The target was an HTH hxlR-type domain-containing protein.

Target sequence: MSFDLGPEPAAASGRLNCSVELQEYLSVVQRGLKAITGKWKGEILCLLSEGPKRFNELRRGIPGVTQHMLAAQLRDLEKSGLIVRHDYEQAPPRVEYELSEAGKALRTVGDALHDWAKTYAPASEIDRH

Starting minibinder sequence: MNEFAKEKYAALQEAAKDIEKATTVEELKALIYRVNTLYLQVEGAVSEYQENGPEADPEFERLIAEAFDRADELFDLAYKKLKEAQ

Predicted starting complex, target first:
Amino acid sequence: MSFDLGPEPAAASGRLNCSVELQEYLSVVQRGLKAITGKWKGEILCLLSEGPKRFNELRRGIPGVTQHMLAAQLRDLEKSGLIVRHDYEQAPPRVEYELSEAGKALRTVGDALHDWAKTYAPASEIDRH
Amino acid sequence: MNEFAKEKYAALQEAAKDIEKATTVEELKALIYRVNTLYLQVEGAVSEYQENGPEADPEFERLIAEAFDRADELFDLAYKKLKEAQ
Repeated sequence: MSFDLGPEPAAASGRLNCSVELQEYLSVVQRGLKAITGKWKGEILCLLSEGPKRFNELRRGIPGVTQHMLAAQLRDLEKSGLIVRHDYEQAPPRVEYELSEAGKALRTVGDALHDWAKTYAPASEIDRH
Repeated sequence: MNEFAKEKYAALQEAAKDIEKATTVEELKALIYRVNTLYLQVEGAVSEYQENGPEADPEFERLIAEAFDRADELFDLAYKKLKEAQ
């Protein structure tokens, strides 16, 4: 986008300024990227696609994850609305994590990213860093 | 926090003794509740440590993993006995 002294938004035309539309578009994309970017988030979401899991079931399913990092990533995923923490106060009480509807919807995004990366981000380029 | 984790592990060991002795559905349900309460206390300690402690203390991580794993073993045992008692 140009950095010159471009025109003010077109008030009478009903058209939005290109810069404003681009900023809104990028803001939405950045929210999506932020929600799914982070160490262990992919592994967590993958395990939860199998069904609800307790904290230790997730820890055991992710080799190398610390409890500290797992707790942080779960909190972040919950804040992003991708998982739900269920506190079942039935007897006996039980806390489980589960994909939200938004988290389930990520399957299509994950598949597309996988297909793109298989062609355009081959493992040898990734592994060299 | 390390002493807290050790305390919870010790409480799980006391629950283990009681699970071995338990014979009724009522006893086993109460013990499952007790193990679950300890499990949740361990999970809560992880959250508190994250807020107030340094990143990844290896001793704390080890103690917490041991407590979680013990709780899972006791769940398996208690649920197996519960199913047999029903």

Every structure and every statement about binding here came from computation, and none was measured.

## Design 1: Asp72Leu

Leucine replaced Asp72 in the binder's third helix. The starting sequence, which served as the reference, could not be placed reliably on the target, so the aspartate's partners were unknown. The substitution was predicted to be deleterious and was dropped. The variant had no dependable placement either, leaving no contacts to explain the result.

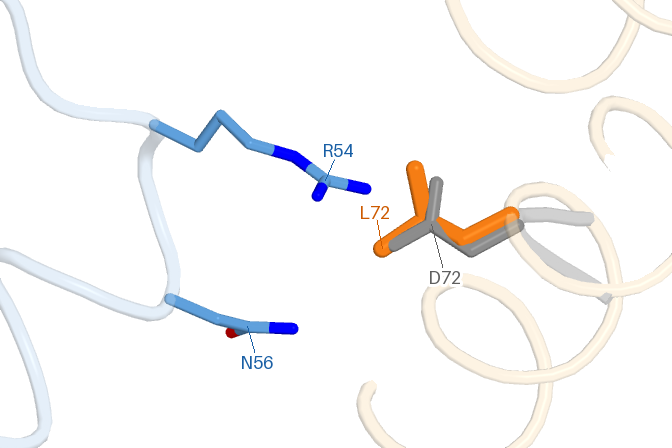
Asp72Leu near target Arg54 and Asn56, with the old binder laid onto the new pose, the old side chain gray, the new one orange and target residues blue. The close-ups each come from a single predicted structure, whose polar contacts are dashed; the discussion ignores those that don't recur across predictions.

## Design 2: Ser47Phe

In the binder's second helix, Ser47, whose contacts were likewise unknown, became phenylalanine. This design was expected to be a far stronger binder and became the reference. The complex now had a well-defined arrangement, with the ring against target Phe55, Ala71, Leu74 and Arg75. A large nonpolar side chain probably anchored the helix on a mostly hydrophobic patch that serine could not cover.

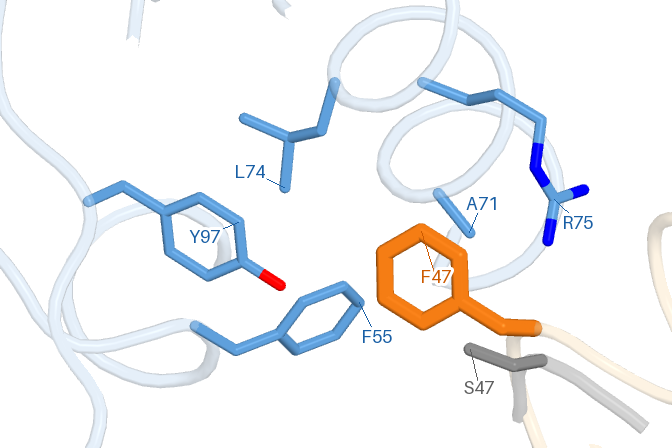
Ser47Phe with target Phe55, Ala71, Leu74, Arg75 and Tyr97.

## Design 3: Glu43Gln

Glutamine replaced Glu43 in the binder's second helix. The glutamate lay against target Phe55, formed a salt bridge with Arg85 and hydrogen-bonded to Tyr97. The change was predicted to be neutral, and the reference stood. Glutamine kept the Phe55 and Tyr97 contacts without the salt bridge, while binder Phe47 lost touch with target Leu74. The charge here therefore seemed dispensable.

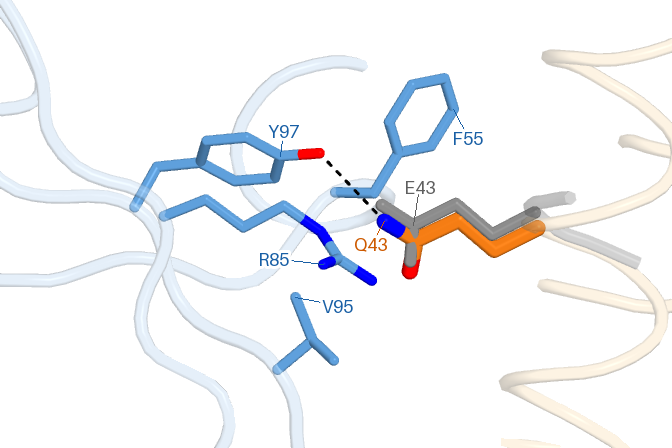
Glu43Gln with target Phe55, Arg85, Val95 and Tyr97.

## Design 4: Phe68Asp

Phe68, in the binder's third helix, rested on target Phe55 and Asn56 and was changed to aspartate. The result was expected to be a much weaker binder. No reliable complex emerged, plausibly because a short, charged side chain was a poor substitute for a ring beside an aromatic target residue.

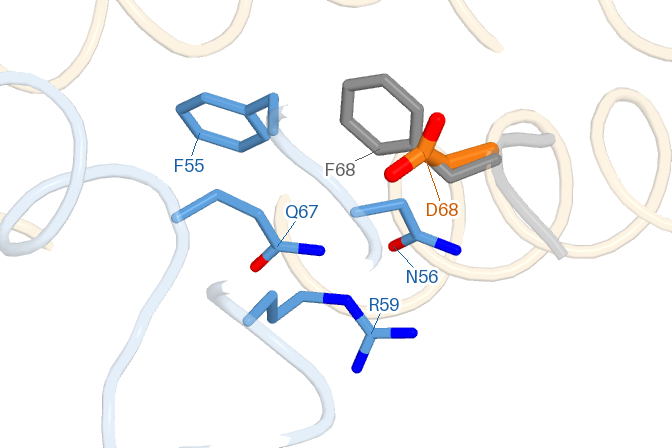
Phe68Asp laid onto the earlier design's pose, beside target Phe55, Asn56, Arg59 and Gln67.

## Design 5: Glu61Lys

Lysine replaced Glu61 in the binder's third helix. The glutamate touched target Thr66 and Gln67, hydrogen-bonded to the backbone of Gln67 and His68, and bonded to Gln67 through its own backbone. The charge reversal was predicted to be strongly deleterious, and the binder's placement became uncertain. A carboxylate can accept hydrogen bonds from backbone amides, whereas lysine's amine cannot, which likely explained the loss.

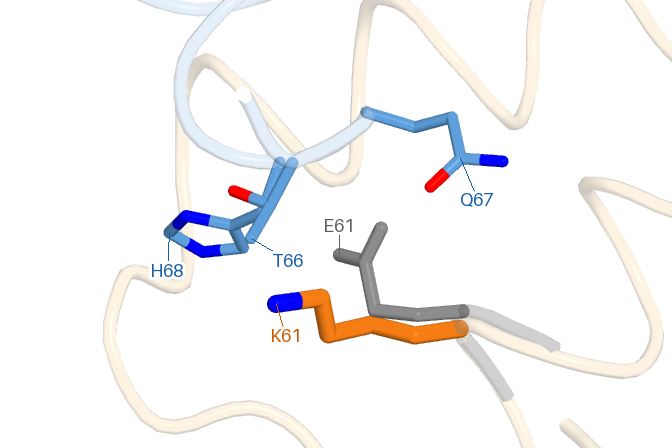
Glu61Lys laid onto the earlier design's pose, beside target Thr66, Gln67 and His68.

## Design 6: Val46Met

Val46, in the binder's second helix, sat against target Gln67 and was exchanged for methionine. A far weaker binder was expected from this substitution. The model gave no trustworthy arrangement to inspect, but the longer side chain may have crowded a space suited to compact valine.

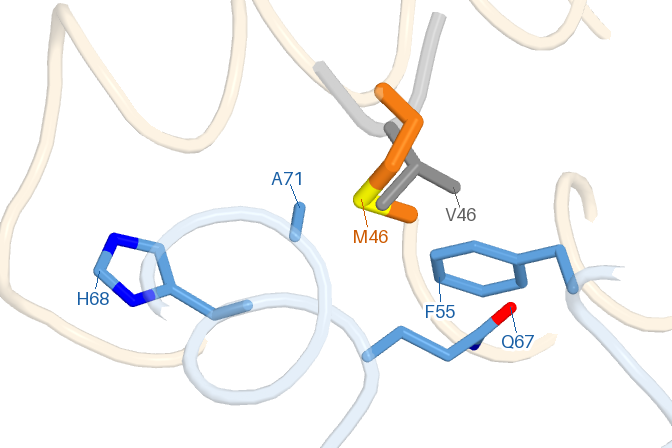
Val46Met with target Phe55, Gln67, His68 and Ala71.

## Design 7: Phe47His

Histidine took the place of binder Phe47, which contacted target Phe55, Ala71, Leu74 and Arg75. This was predicted to be deleterious, so phenylalanine stayed. Histidine kept the packing against Ala71 and hydrogen-bonded to target Arg75 and Tyr97, while binder Glu51 came against Arg75. The new polar interactions apparently did not repay the lost hydrophobic contact with Phe55 and Leu74.

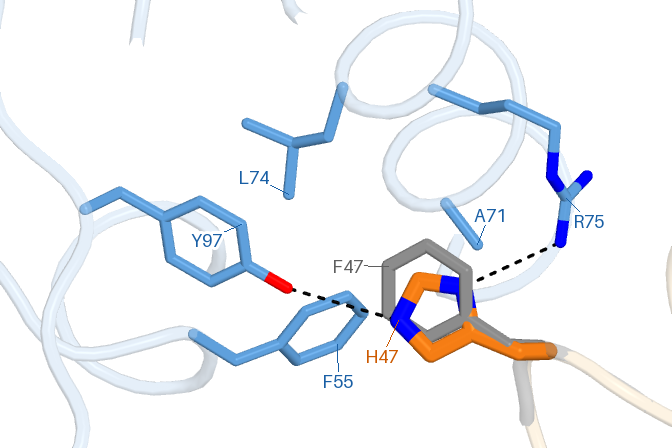
Phe47His with target Phe55, Ala71, Leu74, Arg75 and Tyr97.

## Design 8: Val46Gln

Binder Val46, the neighbor of target Gln67, was changed to glutamine. The substitution was predicted to be highly deleterious and left the binder without a clear position on the target. Since nonpolar methionine and polar glutamine fared alike, their extra length or lack of valine's branched shape seemed a better explanation than polarity.

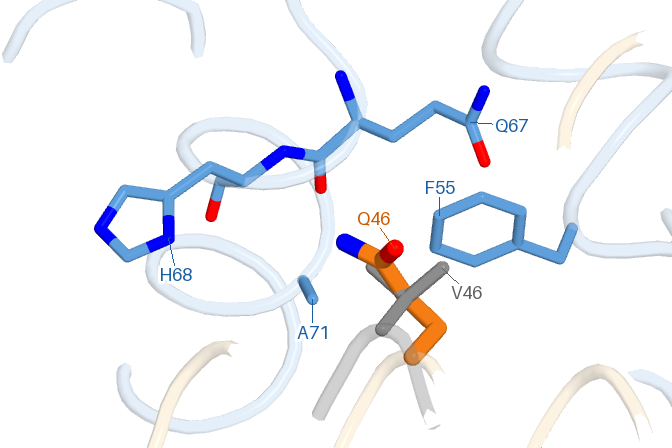
Val46Gln with target Phe55, Gln67, His68 and Ala71.

## Design 9: Phe68Ser

Serine replaced binder Phe68, whose ring lay on target Phe55 and Asn56. This design was expected to be a much weaker binder. The serine made only a hydrogen bond from its backbone to Asn56, and binder Phe47 no longer reached target Leu74. Together with the aspartate result, this suggested that losing the ring was costly even when no charge was introduced.

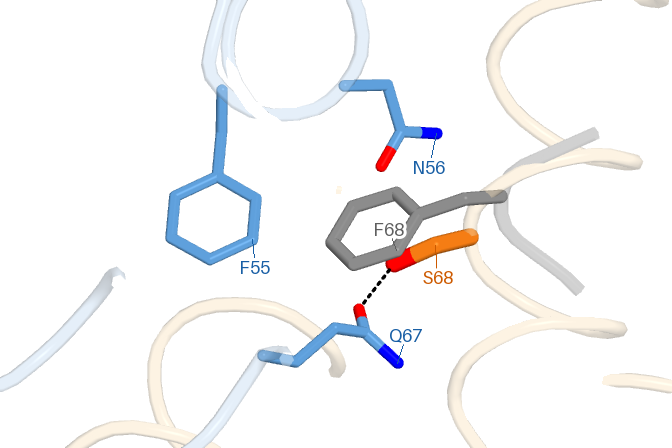
Phe68Ser with target Phe55, Asn56 and Gln67.

## Design 10: Asp72Trp

In the reference, binder Asp72 hydrogen-bonded to target Asn56 and formed a salt bridge with Arg60. Replacing it with tryptophan was predicted to be severely deleterious, and no credible complex was obtained. Leucine had also fared poorly here in the starting sequence, so this polar, basic part of the target probably suited a small acid better than a bulky hydrophobic group.

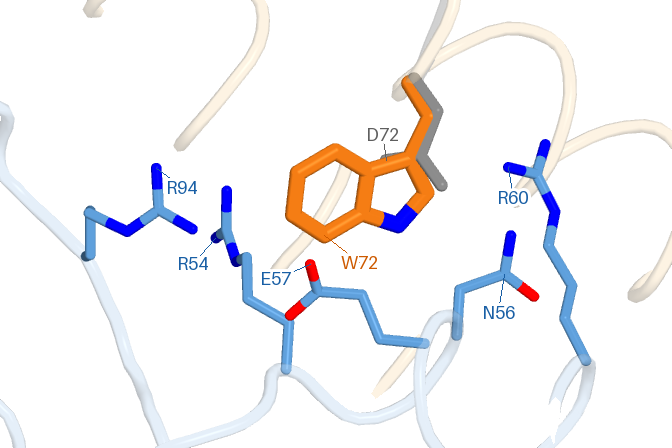
Asp72Trp laid onto the earlier design's pose, beside target Arg54, Asn56, Glu57, Arg60 and Arg94.

## Design 11: Gly53Asn

Asparagine replaced Gly53, which lay in the loop between the binder's second and third helices and had no consistent contact with the target. The substitution was predicted to be beneficial, making Ser47Phe/Gly53Asn the reference. The new residue hydrogen-bonded through its backbone to target His68. Because glycine has the same backbone groups, asparagine may have acted indirectly, by favoring a loop shape that allowed the bond.

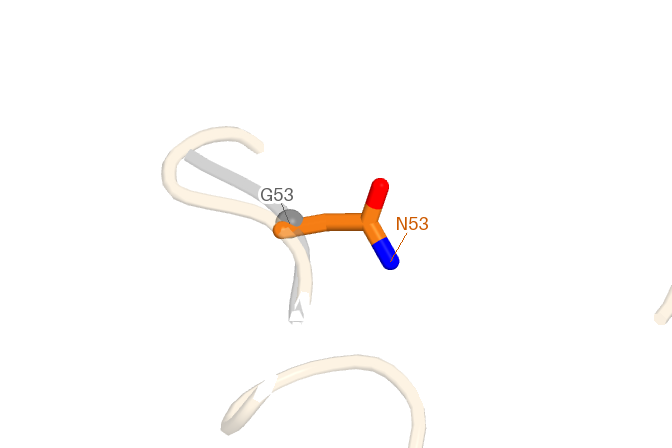
Gly53Asn, with no target residue close enough to be drawn.

## Design 12: Glu61His

Binder Glu61, which touched target Thr66 and Gln67 and bonded to the backbone of Gln67 and His68, became histidine. The variant was expected to be a far weaker binder. Histidine still touched Gln67 and bonded to it through its own backbone, but the Thr66 contact and the bonds to the target backbone disappeared. As with lysine, the missing carboxylate was the likely cause.

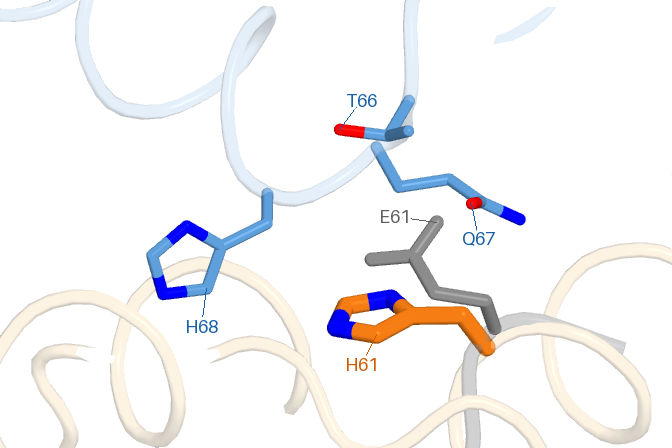
Glu61His with target Thr66, Gln67 and His68.

## Design 13: Asn36Glu

Glutamate replaced Asn36 in the binder's second helix. The asparagine touched target Pro92 and hydrogen-bonded to Arg54 and the backbone of Pro93. A stronger binder was expected, and Asn36Glu/Ser47Phe/Gly53Asn became the reference.

Glutamate formed a salt bridge with target Arg54 and lay along Pro92, Pro93 and Arg94. Elsewhere, binder Val46 gained contact with target Phe55, and binder Ala56 with target Thr66. Negative charge and longer reach probably both suited this arginine-flanked site.

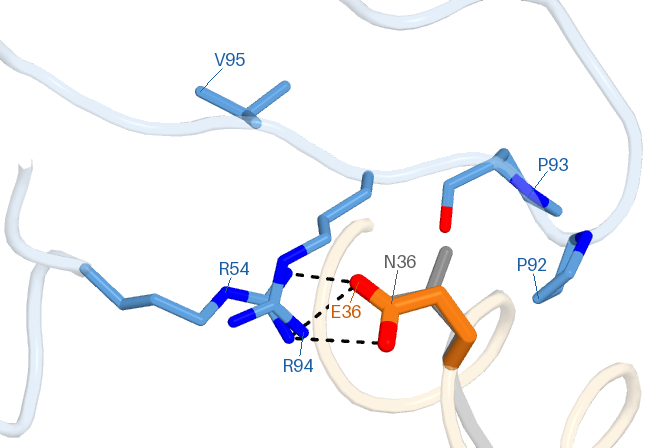
Asn36Glu with target Arg54, Pro92, Pro93, Arg94 and Val95.

## Design 14: Glu36Arg

Binder Glu36, paired with target Arg54 and lying along Pro92, Pro93 and Arg94, was changed to arginine. This was predicted to be strongly deleterious. Arginine touched only Pro93, and binder Leu40, Val46 and Ala56 lost their respective contacts with target Pro93, Phe55 and Thr66. Gains elsewhere, including salt bridges from binder Glu43 to target Arg85 and binder Asp72 to target Arg54, did not compensate. The preference for glutamate over asparagine, and the cost of arginine, pointed to charge complementarity.

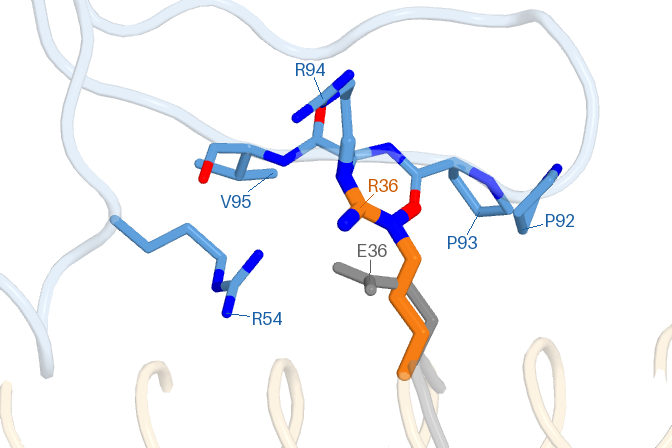
Glu36Arg with target Arg54, Pro92, Pro93, Arg94 and Val95.

## Design 15: Tyr39Gln

Glutamine replaced Tyr39 in the binder's second helix, where the tyrosine leaned on target Arg54 and Asn56 and hydrogen-bonded to the Asn56 backbone. The design was expected to be a much weaker binder. Glutamine offered only a hydrogen bond to Asn56. Binder Glu61 and Phe68 gained contacts, while Glu36, Val46 and Ala56 lost some. The site seemed to need tyrosine's broad ring, its bond to the backbone, or both.

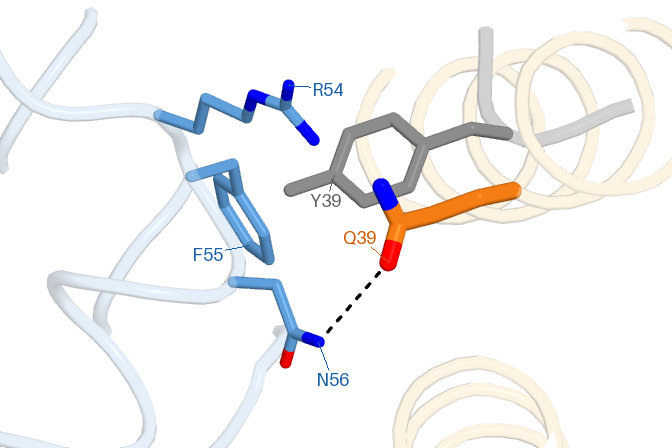
Tyr39Gln with target Arg54, Phe55 and Asn56.

## Design 16: Phe75Leu

Phe75, in the binder's third helix, only grazed target Arg54 and was changed to leucine. The substitution was predicted to be neutral and was not carried forward. Leucine made similarly faint contact, and binder Glu36 gained a salt bridge with target Arg94. This position probably lay too near the rim for its ring to matter.

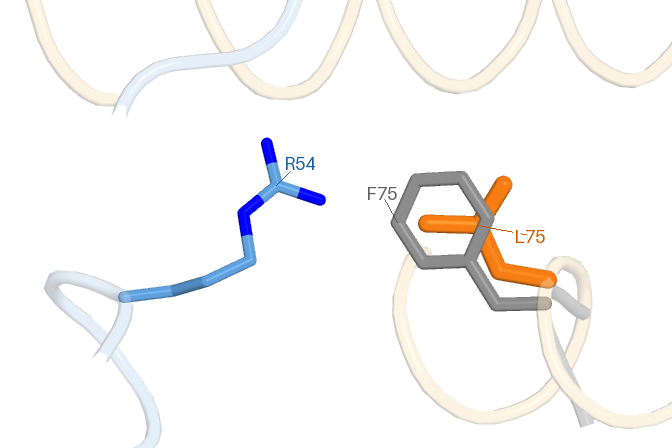
Phe75Leu with target Arg54.

## What the predictions favored

The best design in the series was Asn36Glu/Ser47Phe/Gly53Asn, which had a confidently modelled interface and was expected to be a far stronger binder than the start.

Final sequence: MNEFAKEKYAALQEAAKDIEKATTVEELKALIYRVETLYLQVEGAVFEYQENNPEADPEFERLIAEAFDRADELFDLAYKKLKEAQ

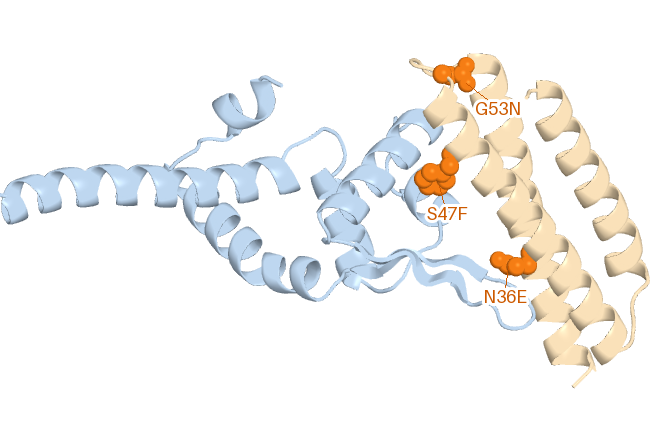
The whole final complex, with the target pale blue, the binder pale orange and the side chains of Asn36Glu/Ser47Phe/Gly53Asn as orange spheres.

The predictions favored an aromatic center on the binder's second and third helices: Phe47 on the patch formed by target Phe55, Ala71 and Leu74, Phe68 against target Phe55 and Asn56, and Tyr39 against target Arg54 and Asn56. Beside these rings, binder position 46 did best with compact valine.

Around that center, they favored acids on the binder: Glu36 opposite target Arg54, Glu61 at the backbone of target Gln67 and His68, and Asp72 near target Asn56. Asparagine was preferred to glycine at binder loop position 53, while positions 43 and 75 tolerated conservative substitutions. The binder changes they weighed against were smaller or more polar replacements for the central rings, longer side chains at 46, arginine at 36, lysine or histidine at 61, and hydrophobic bulk at 72.